# Editing a minibinder against the DsbD N-terminal domain

The binder covered a surface of loops, with short helical and strand segments, on the thiol:disulfide interchange protein DsbD N-terminal domain-containing protein from Solimonas.

Target sequence: MSLIRLTGAALLVVSTAAAANTHLFDGPASANDLLTAAQAFSMLPVERHGQSLHLSWSIAPGYYLYRQRIKVETLAPSAAGVEAIRLPDGIAHHDDHFGDVEIYRNDLEADVPLSATPSAPLRVRVTYQGCADAGVCYPPQTVVQTIAP

Starting binder, a 74-residue helical miniprotein: GESLREELRELFLELLEYFSGDEEELLSMFSEEQRRVFYKVFFGDPDPSREEYREMRRELEFYIELYEREREER

Backbone model:
């Protein structure tokens, strides 16, 4: 009896319409199921390596940072500027927030050349943004640090 | 209706306070579809559907909870 009832396919077709109406937000039921931004995207203190700054992030499993959303800039007053950040190649990724992008998982290290040797403390603002694989994106994160000359 | 719009507007405004009023930063967390609901709420027609209201409300309450937790941990 039940083996011939391949007509169960008709029930499967009916169920697909209900799923289409609920796709605006697919995140977890509670924010407590996700790490905070600081836990998910842990940026280490900026290091000075000669004429470059060295940036490091630890990225929690199930989370990622956008390559295209990483920015570094100097803040006034500053005797030196930063040159273009040297980011490694990312992983190709597509999501509903930014479309086709590159992302980083696990660890990220980058170097930022300085335009000159600073003669005074250098104030640096680092901005970055990432998401959870569960489909929740965090606001951009901003870290400001003062780097000794 | 207007009740749904008003309720969503209040939730968006509550969340926006965590961004010091920076709409651009807030909207960066949303998909294009979710941003359209924001614009329906603040700028006009048509009103959000009941389904859009339900889903967006859940998302906004989720982010408010997340940001309250992050603020408490700082």
């Amino acid at each position: 009896m039940s083996l011939i009832r391949l007509t169960g396919a008709a029930l499967l077709v009916v169920s697909t319409a209900a799923a289409a109406n609920t796709h605006l937000f697919d995140g977890p039921a509670s924010a407590n199921d996700l790490l905070t931004a600081a836990q998910a995207f842990s940026m280490l203190p900026v290091e000075r390596h000669g004429q470059s700054l060295h940036l490091s992030w630890s990225i929690a499993p199930g989370y990622y940072l956008y390559r295209q959303r990483i920015k570094v800039e100097t803040l006034a007053p500053s005797a030196a500027g930063v040159e273009a950040i040297r980011l490694p190649d990312g992983i190709a990724h597509h999501d509903d927030h930014f479309g086709d992008v590159e992302i980083y998982r696990n660890d990220l290290e980058a170097d930022v050349p300085l335009s000159a040797t600073p003669s005074a403390p250098l104030r640096v603002r680092v901005t970055y943004q990432g998401c959870a694989d569960a489909g929740v994106c965090y606001p951009p994160q901003t870290v400001v640090q003062t780097i000794a000359p | 209706g207007e009740s749904l719009r008003e309720e969503l507007r209040e939730l968006f405004l509550e969340l926006l306070e965590y961004f010091s009023g920076d709409e651009e930063e807030l909207l960066s967390m949303f998909s294009e579809e979710q941003r359209r609901v924001f614009y329906k709420v603040f700028f006009g027609d048509p009103d959000p559907s009941r389904e859009e209201y339900r889903e967006m409300r859940r998302e906004l309450e989720f982010y408010i909870e997340l940001y309250e937790r992050e603020r408490e941990e700082r």

All structures, and all verdicts on binding, came from computation rather than measurement. Each trial edited the template, meaning the best design so far.

## Trial 1: Phe62Arg + Glu65Ala + Leu66Thr

In the binder's fourth helix, Phe62 lay against target Phe25, Pro28, Ser30, Ala31, Leu34 and Val136. Glu65 hydrogen-bonded to target Ser30, and Leu66 touched target Ala31 and Tyr138. The predicted result of replacing them was impaired binding. No reliable pose emerged, perhaps because polar side chains suited this largely nonpolar patch poorly.

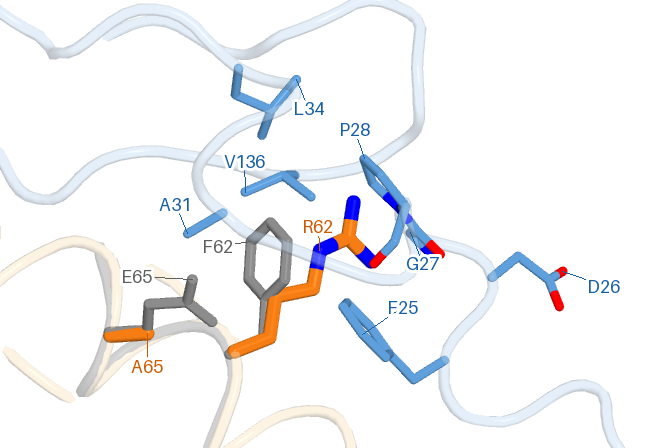
Phe62Arg and Glu65Ala overlaid on the template's pose, with old side chains gray, new ones orange and target residues, including Phe25, Ala31 and Val136, blue. Throughout, dashed lines are the polar contacts of just the one model drawn; a bond that most other predictions lack is treated as absent in the text.

## Trial 2: Glu59Ala

Glu59, in the same helix, rested on target Phe25. The alanine variant was predicted to bind more strongly and became the template. It kept that contact, probably benefiting from having no charge beside the ring, although binder Tyr63 lost a hydrogen bond to the target Cys137 backbone.

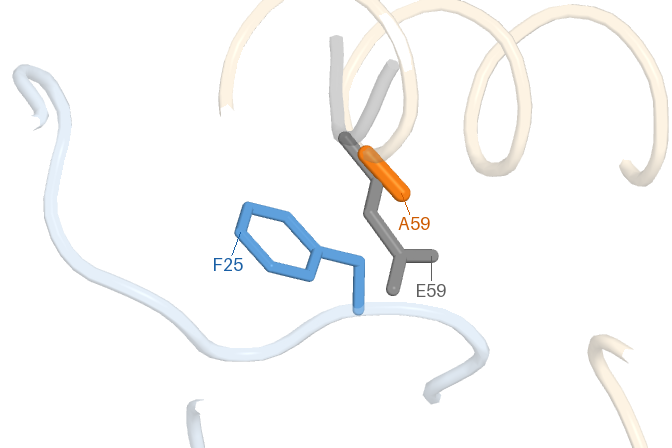
Glu59Ala beside target Phe25.

## Trial 3: Phe30Leu + Glu52Gln + Phe62Gln

Loop residue Phe30 grazed target His97, Glu52 grazed target Leu24, and Phe62 filled its nonpolar patch. In predicted binding, this variant was greatly impaired. It could not be placed confidently, and losing the Phe62 ring was the likeliest cause.

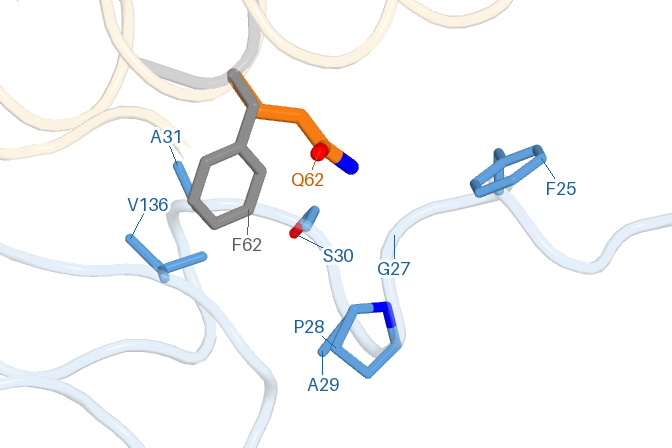
Phe62Gln near target Phe25, Pro28 and Val136.

## Trial 4: Glu33Asn + Tyr63Leu

Glu33, in the third helix, brushed target Leu24, while Tyr63 leaned on target Val136. If tested, the variant would be expected to come out about level with the template, which stayed. Asn33 skimmed target Asn21, His23 and Leu24, and Leu63 skimmed target Val136 and Cys137, suggesting that neither original was essential.

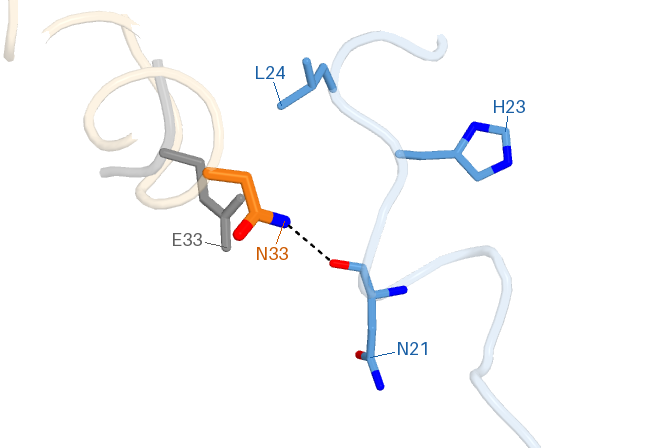
Glu33Asn near target Asn21, His23 and Leu24.

## Trial 5: Glu25Asp + Phe30Asp

Glu25, in the second helix, lay on target Pro140, and Phe30 lightly touched target His97. Modelling suggested that the aspartates severely hindered recognition. No dependable pose was found. Charge in place of Phe30 may have disturbed the binder's own packing.

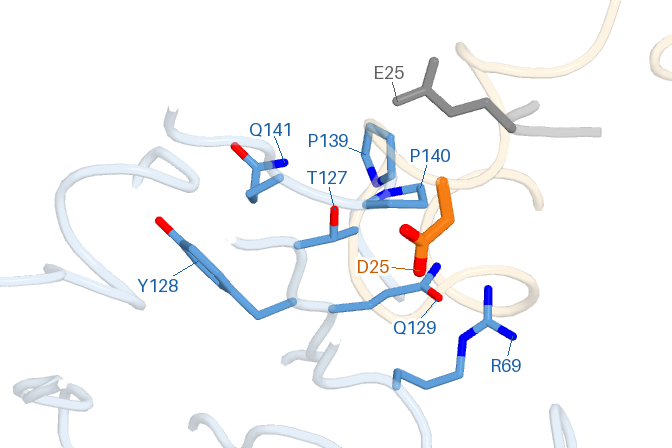
Glu25Asp overlaid on the template's pose near target Gln129 and Pro140.

## Trial 6: Leu66Lys

Leu66 sat against target Ala31 and Tyr138. The computed read on lysine here was a large loss in affinity. The binder no longer docked convincingly, probably because burying a charge between a methyl group and an aromatic ring is costly.

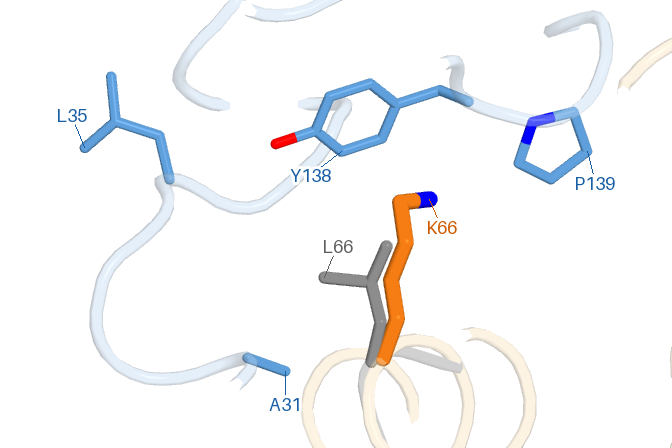
Leu66Lys overlaid on the template's pose near target Ala31 and Tyr138.

## Trial 7: Glu25Trp + Ser28Ile + Val37Ile

Glu25 touched target Pro140, Ser28 hydrogen-bonded to target Gln129, and Val37 touched target Leu24. The modelled consequence of these edits was weaker binding. Trp25 kept its contact and Ile28 reached target Phe98, but the serine's bond vanished, and both Ile37 and binder Gln34 stopped packing on target Leu24. Added bulk apparently did not repay those losses.

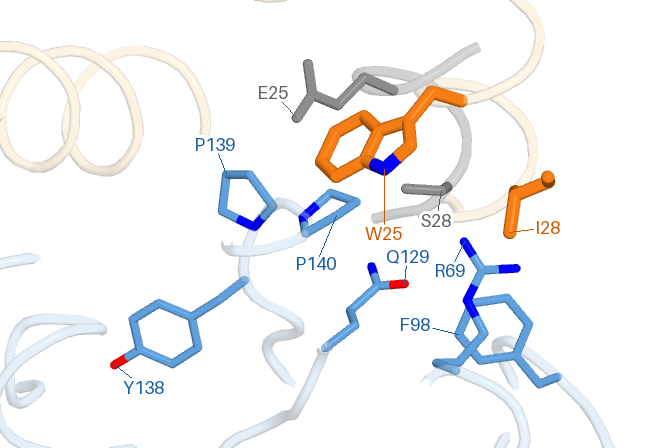
Ser28Ile and Glu25Trp near target Phe98, Gln129 and Pro140.

## Trial 8: Met29Leu + Arg58Ile + Arg69Asn

Met29 lay on target Tyr138 and Pro139. Arg58 hydrogen-bonded to the backbone of target Phe25, and Arg69 to that of target Ala31, Leu34 and Leu35. The variant was predicted to bind more weakly than the template. Its pose was uncertain, plausibly because shorter side chains could not reproduce the arginines' bonds.

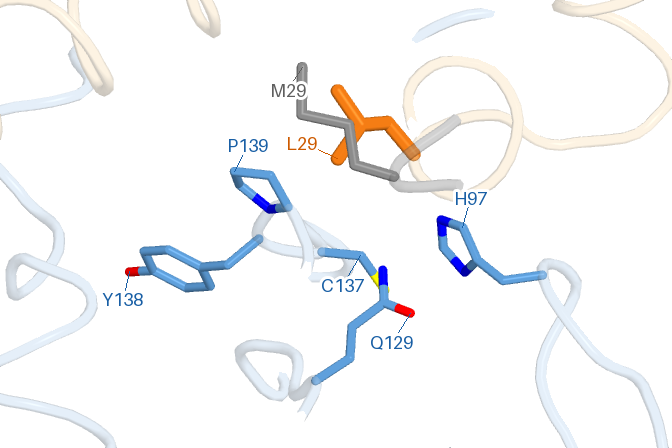
Met29Leu near target Tyr138 and Pro139.

## Trial 9: Phe19Leu + Arg58His + Phe62Trp

Phe19, in the first helix, touched target Pro139, while Arg58 and Phe62 both met target Phe25. Predicted binding was heavily impaired, with no trustworthy pose. Tryptophan may have been too large for the site, though the accompanying edits could also have been responsible.

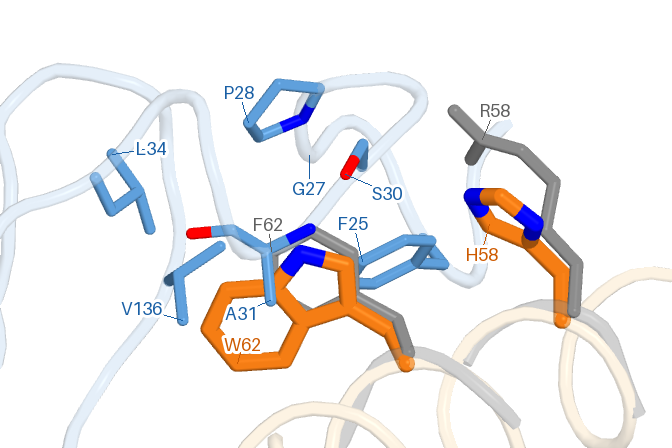
Phe62Trp and Arg58His overlaid on the template's pose near target Phe25, Pro28 and Leu34.

## Trial 10: Arg35Ala + Phe62Asn + Glu65Gln

Arg35 hydrogen-bonded to the target His97 backbone and Glu65 to target Ser30, next to the patch under Phe62. This variant would be expected to fall far behind the template. No clear binding mode remained, consistent with a need for phenylalanine at 62, although that position was never edited alone.

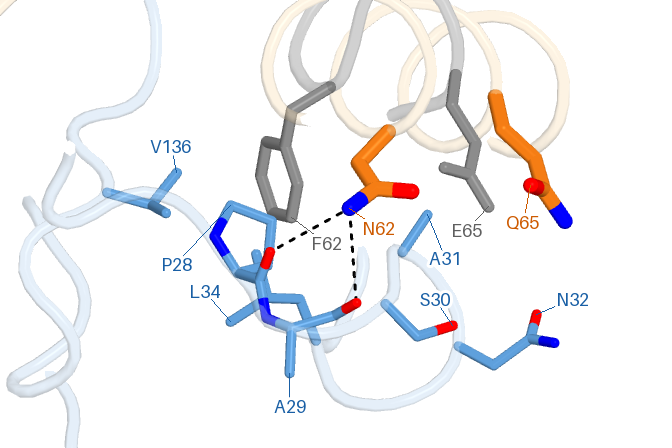
Phe62Asn and Glu65Gln near target Ser30, Ala31 and Leu34.

## Trial 11: Ser31Met + Glu32Ser + Glu70Ile

Ser31 and Glu32 grazed target Asp96. Glu70 lay on target Thr36 and Ala37, hydrogen-bonding to the latter's backbone. Modelling suggested little effect on recognition, and the template stayed. Met31 packed against target Asp96, Ser32 hydrogen-bonded to it, and Ile70 touched target Ala37 and Tyr138. These gains may have offset the loss of Glu70's bond and of binder Arg69's bond to target Leu35.

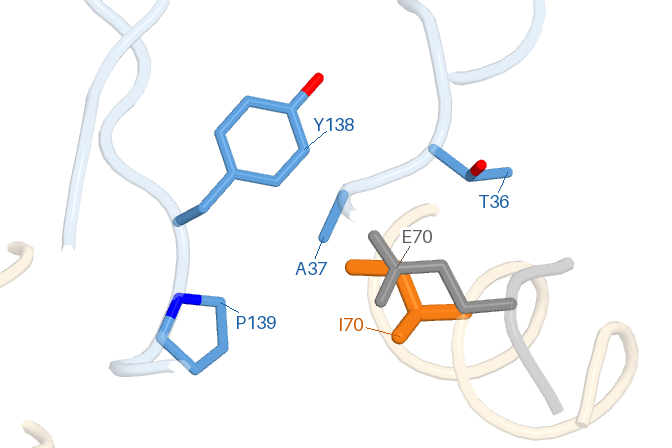
Glu70Ile near target Thr36, Ala37 and Tyr138.

## Trial 12: Ala59Ile

Ala59 touched target Phe25. The computed read on isoleucine was a gain in affinity, making this the template. Ile59 met the same ring, perhaps covering it more fully. Binder Ser28 and Glu32 also gained backbone hydrogen bonds to target His97 and Asp96, respectively, so the benefit may not have been local.

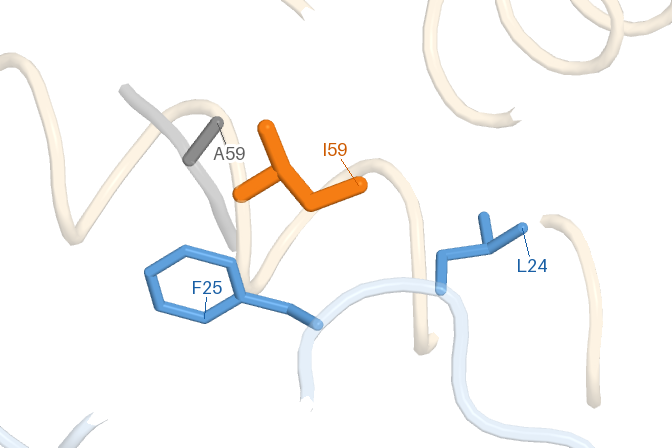
Ala59Ile beside target Leu24 and Phe25.

## Trial 13: Glu33Ala

Glu33 now rested on target Leu24. Shortening it had no net effect on predicted binding, and the edit was not kept. Ala33 made only slight contact there, again suggesting a tolerant position.

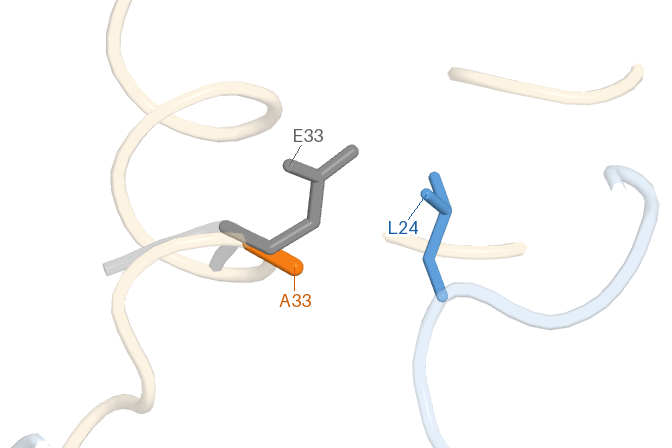
Glu33Ala beside target Leu24.

## Trial 14: Tyr18Leu + Pro46Glu + Ile59Ala

Tyr18, in the first helix, and Pro46, in a loop, had no lasting target contact, while Ile59 touched target Phe25. The variant was predicted to bind more strongly and became the template. Leu18 and Glu46 stayed off the target, and Ala59 kept its contact. Binder Phe19, Glu25 and Ser28 regained target Pro139, Pro140 and Gln129, respectively, as the bonds gained in trial 12 disappeared. Since isoleucine had beaten alanine alone, the other edits may have helped indirectly, through the fold.

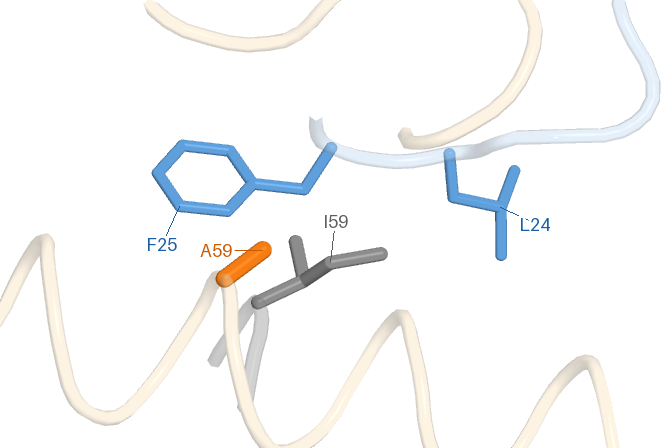
Ile59Ala beside target Leu24 and Phe25.

## Trial 15: Glu25Ala + Tyr67Met

Glu25 lay on target Pro140, and Tyr67 on target Pro139. Predicted binding improved, and both edits were carried forward. The replacements kept those contacts, and binder Glu65 gained a hydrogen bond to the target Ala31 backbone. Compact or flexible nonpolar side chains may have fitted the proline rings better.

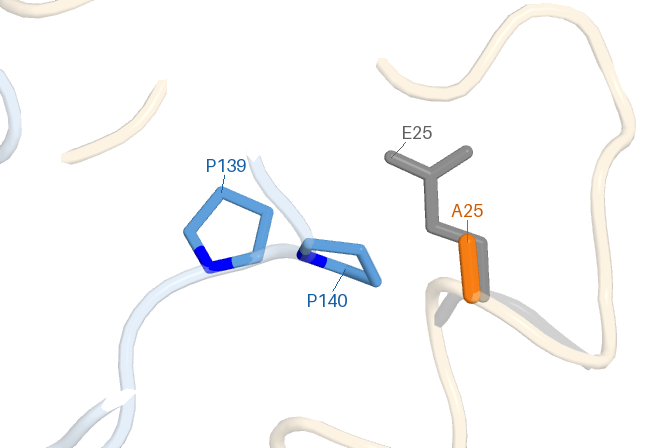
Glu25Ala near target Pro139 and Pro140.

## Trial 16: Phe19Asn + Met29Tyr + Arg69Phe

Phe19 and Met29 touched target Pro139. Arg69 hydrogen-bonded to target Asn32 and the backbone of target Ala31, Leu34 and Leu35. If tested, the variant would be expected to trail the template badly. Asn19 only brushed the proline, Tyr29 spread over target Cys137, Tyr138 and Pro139, and Phe69 merely rested on target Thr36. Losing the arginine's bonds was a likely cause, and binder Glu65 and Glu73 lost hydrogen bonds too.

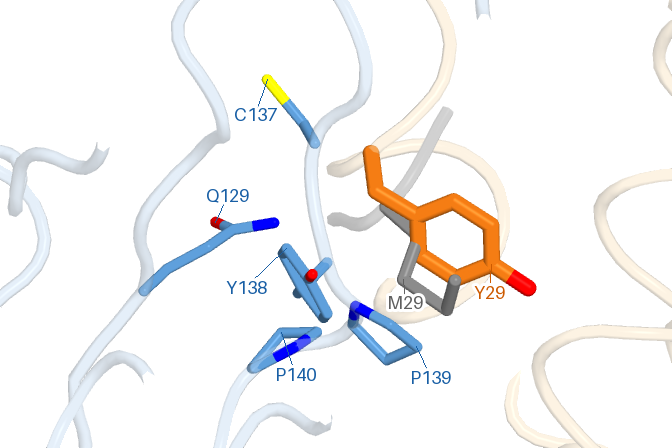
Met29Tyr near target Cys137, Tyr138 and Pro139.

## Trial 17: Gln34Phe + Glu70Thr

Gln34 and Glu70 hydrogen-bonded to the backbone of target Leu24 and Ala37, respectively. Modelling suggested that the pair of edits greatly hindered recognition. Phe34 only grazed target Leu24, and Thr70 target Thr36. New bonds from binder Glu55 and Arg58 apparently could not compensate. Because Glu70 had been replaced harmlessly in trial 11, losing Gln34 or using the shorter threonine may have mattered.

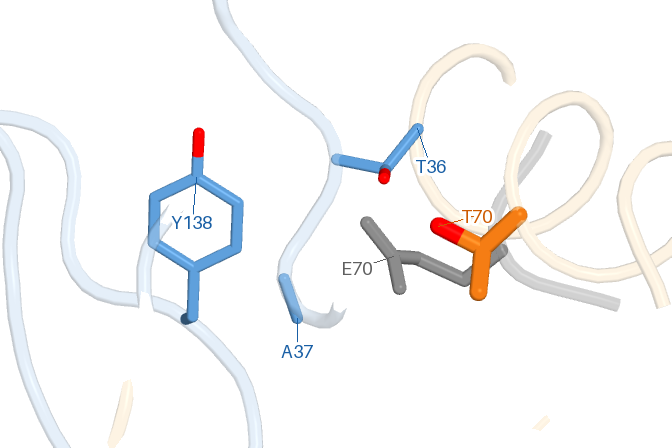
Glu70Thr near target Thr36 and Ala37.

## Trial 18: Phe19Asn + Ser31Thr

Phe19 touched target Pro139, and loop residue Ser31 lay against target Asp96 and His97. The computed read was a gain in affinity, and this became the template. Asn19 scarcely reached the proline, while Thr31 kept the serine's partners. The contacts did not explain the gain, but Phe19Asn now seemed an unlikely cause of the drop in trial 16.

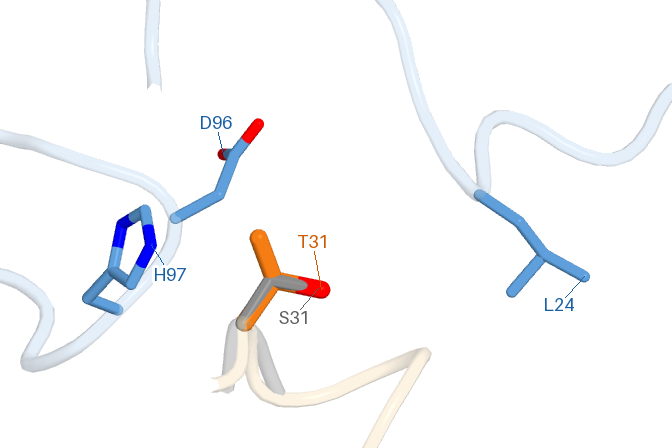
Ser31Thr near target Asp96 and His97.

## Trial 19: Lys40Arg + Arg58Lys

Lys40, in the third helix, had no stable target contact, and Arg58 rested on target Phe25. The swaps left predicted binding essentially unchanged and were not kept. Arg40 stayed clear and Lys58 preserved the packing, probably because lysine offers a similarly long aliphatic stem.

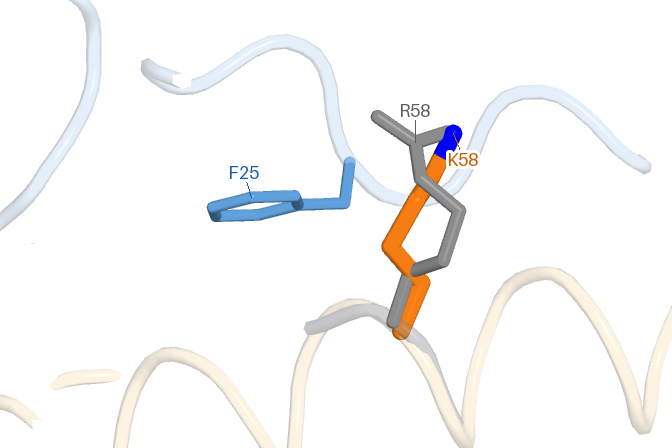
Arg58Lys beside target Phe25.

## The resulting design

The best design came from trial 18 and carried Tyr18Leu + Phe19Asn + Glu25Ala + Ser31Thr + Pro46Glu + Glu59Ala + Tyr67Met. It was predicted to bind far better than the starting binder, with a confidently modelled interface.

Final sequence: GESLREELRELFLELLELNSGDEEALLSMFTEEQRRVFYKVFFGDEDPSREEYREMRRALEFYIELMEREREER

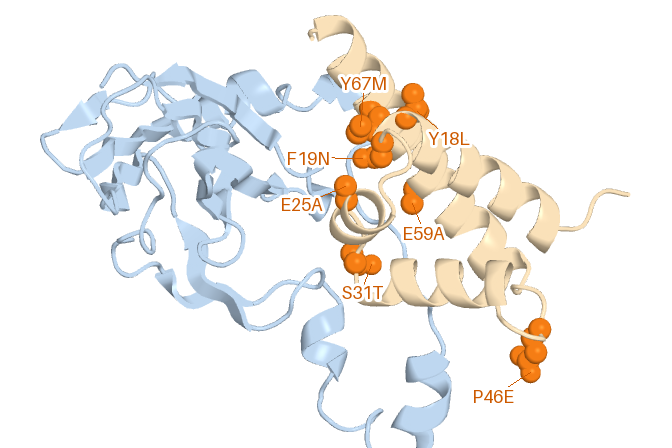
The final complex, with the target pale blue, the binder pale orange and side chains that differ from the start as orange spheres.

## What this target wants from a binder

The predictions favored a nonpolar core on the binder's fourth helix: Phe62 in the patch around target Phe25, Leu34 and Val136, Leu66 against target Ala31 and Tyr138, and alanine or isoleucine at 59. Over target Pro139 and Pro140, they favored the binder's Ala25, Met29 and Met67 in combination.

Around that core, the favored designs kept polar side chains for hydrogen bonding: Arg69, Glu65 and Glu70 along target Ser30 to Ala37, Gln34 at target Leu24, Arg35 at target His97, and Ser28 at target Gln129. Binder positions 19 and 33 appeared tolerant, and lysine could serve at 58.

The clearest thing to avoid was lysine at 66. Every variant replacing Phe62 or Arg69 was also predicted to bind worse, as were those replacing Phe30, Met29 or Gln34, though all of these carried other edits that could share the blame.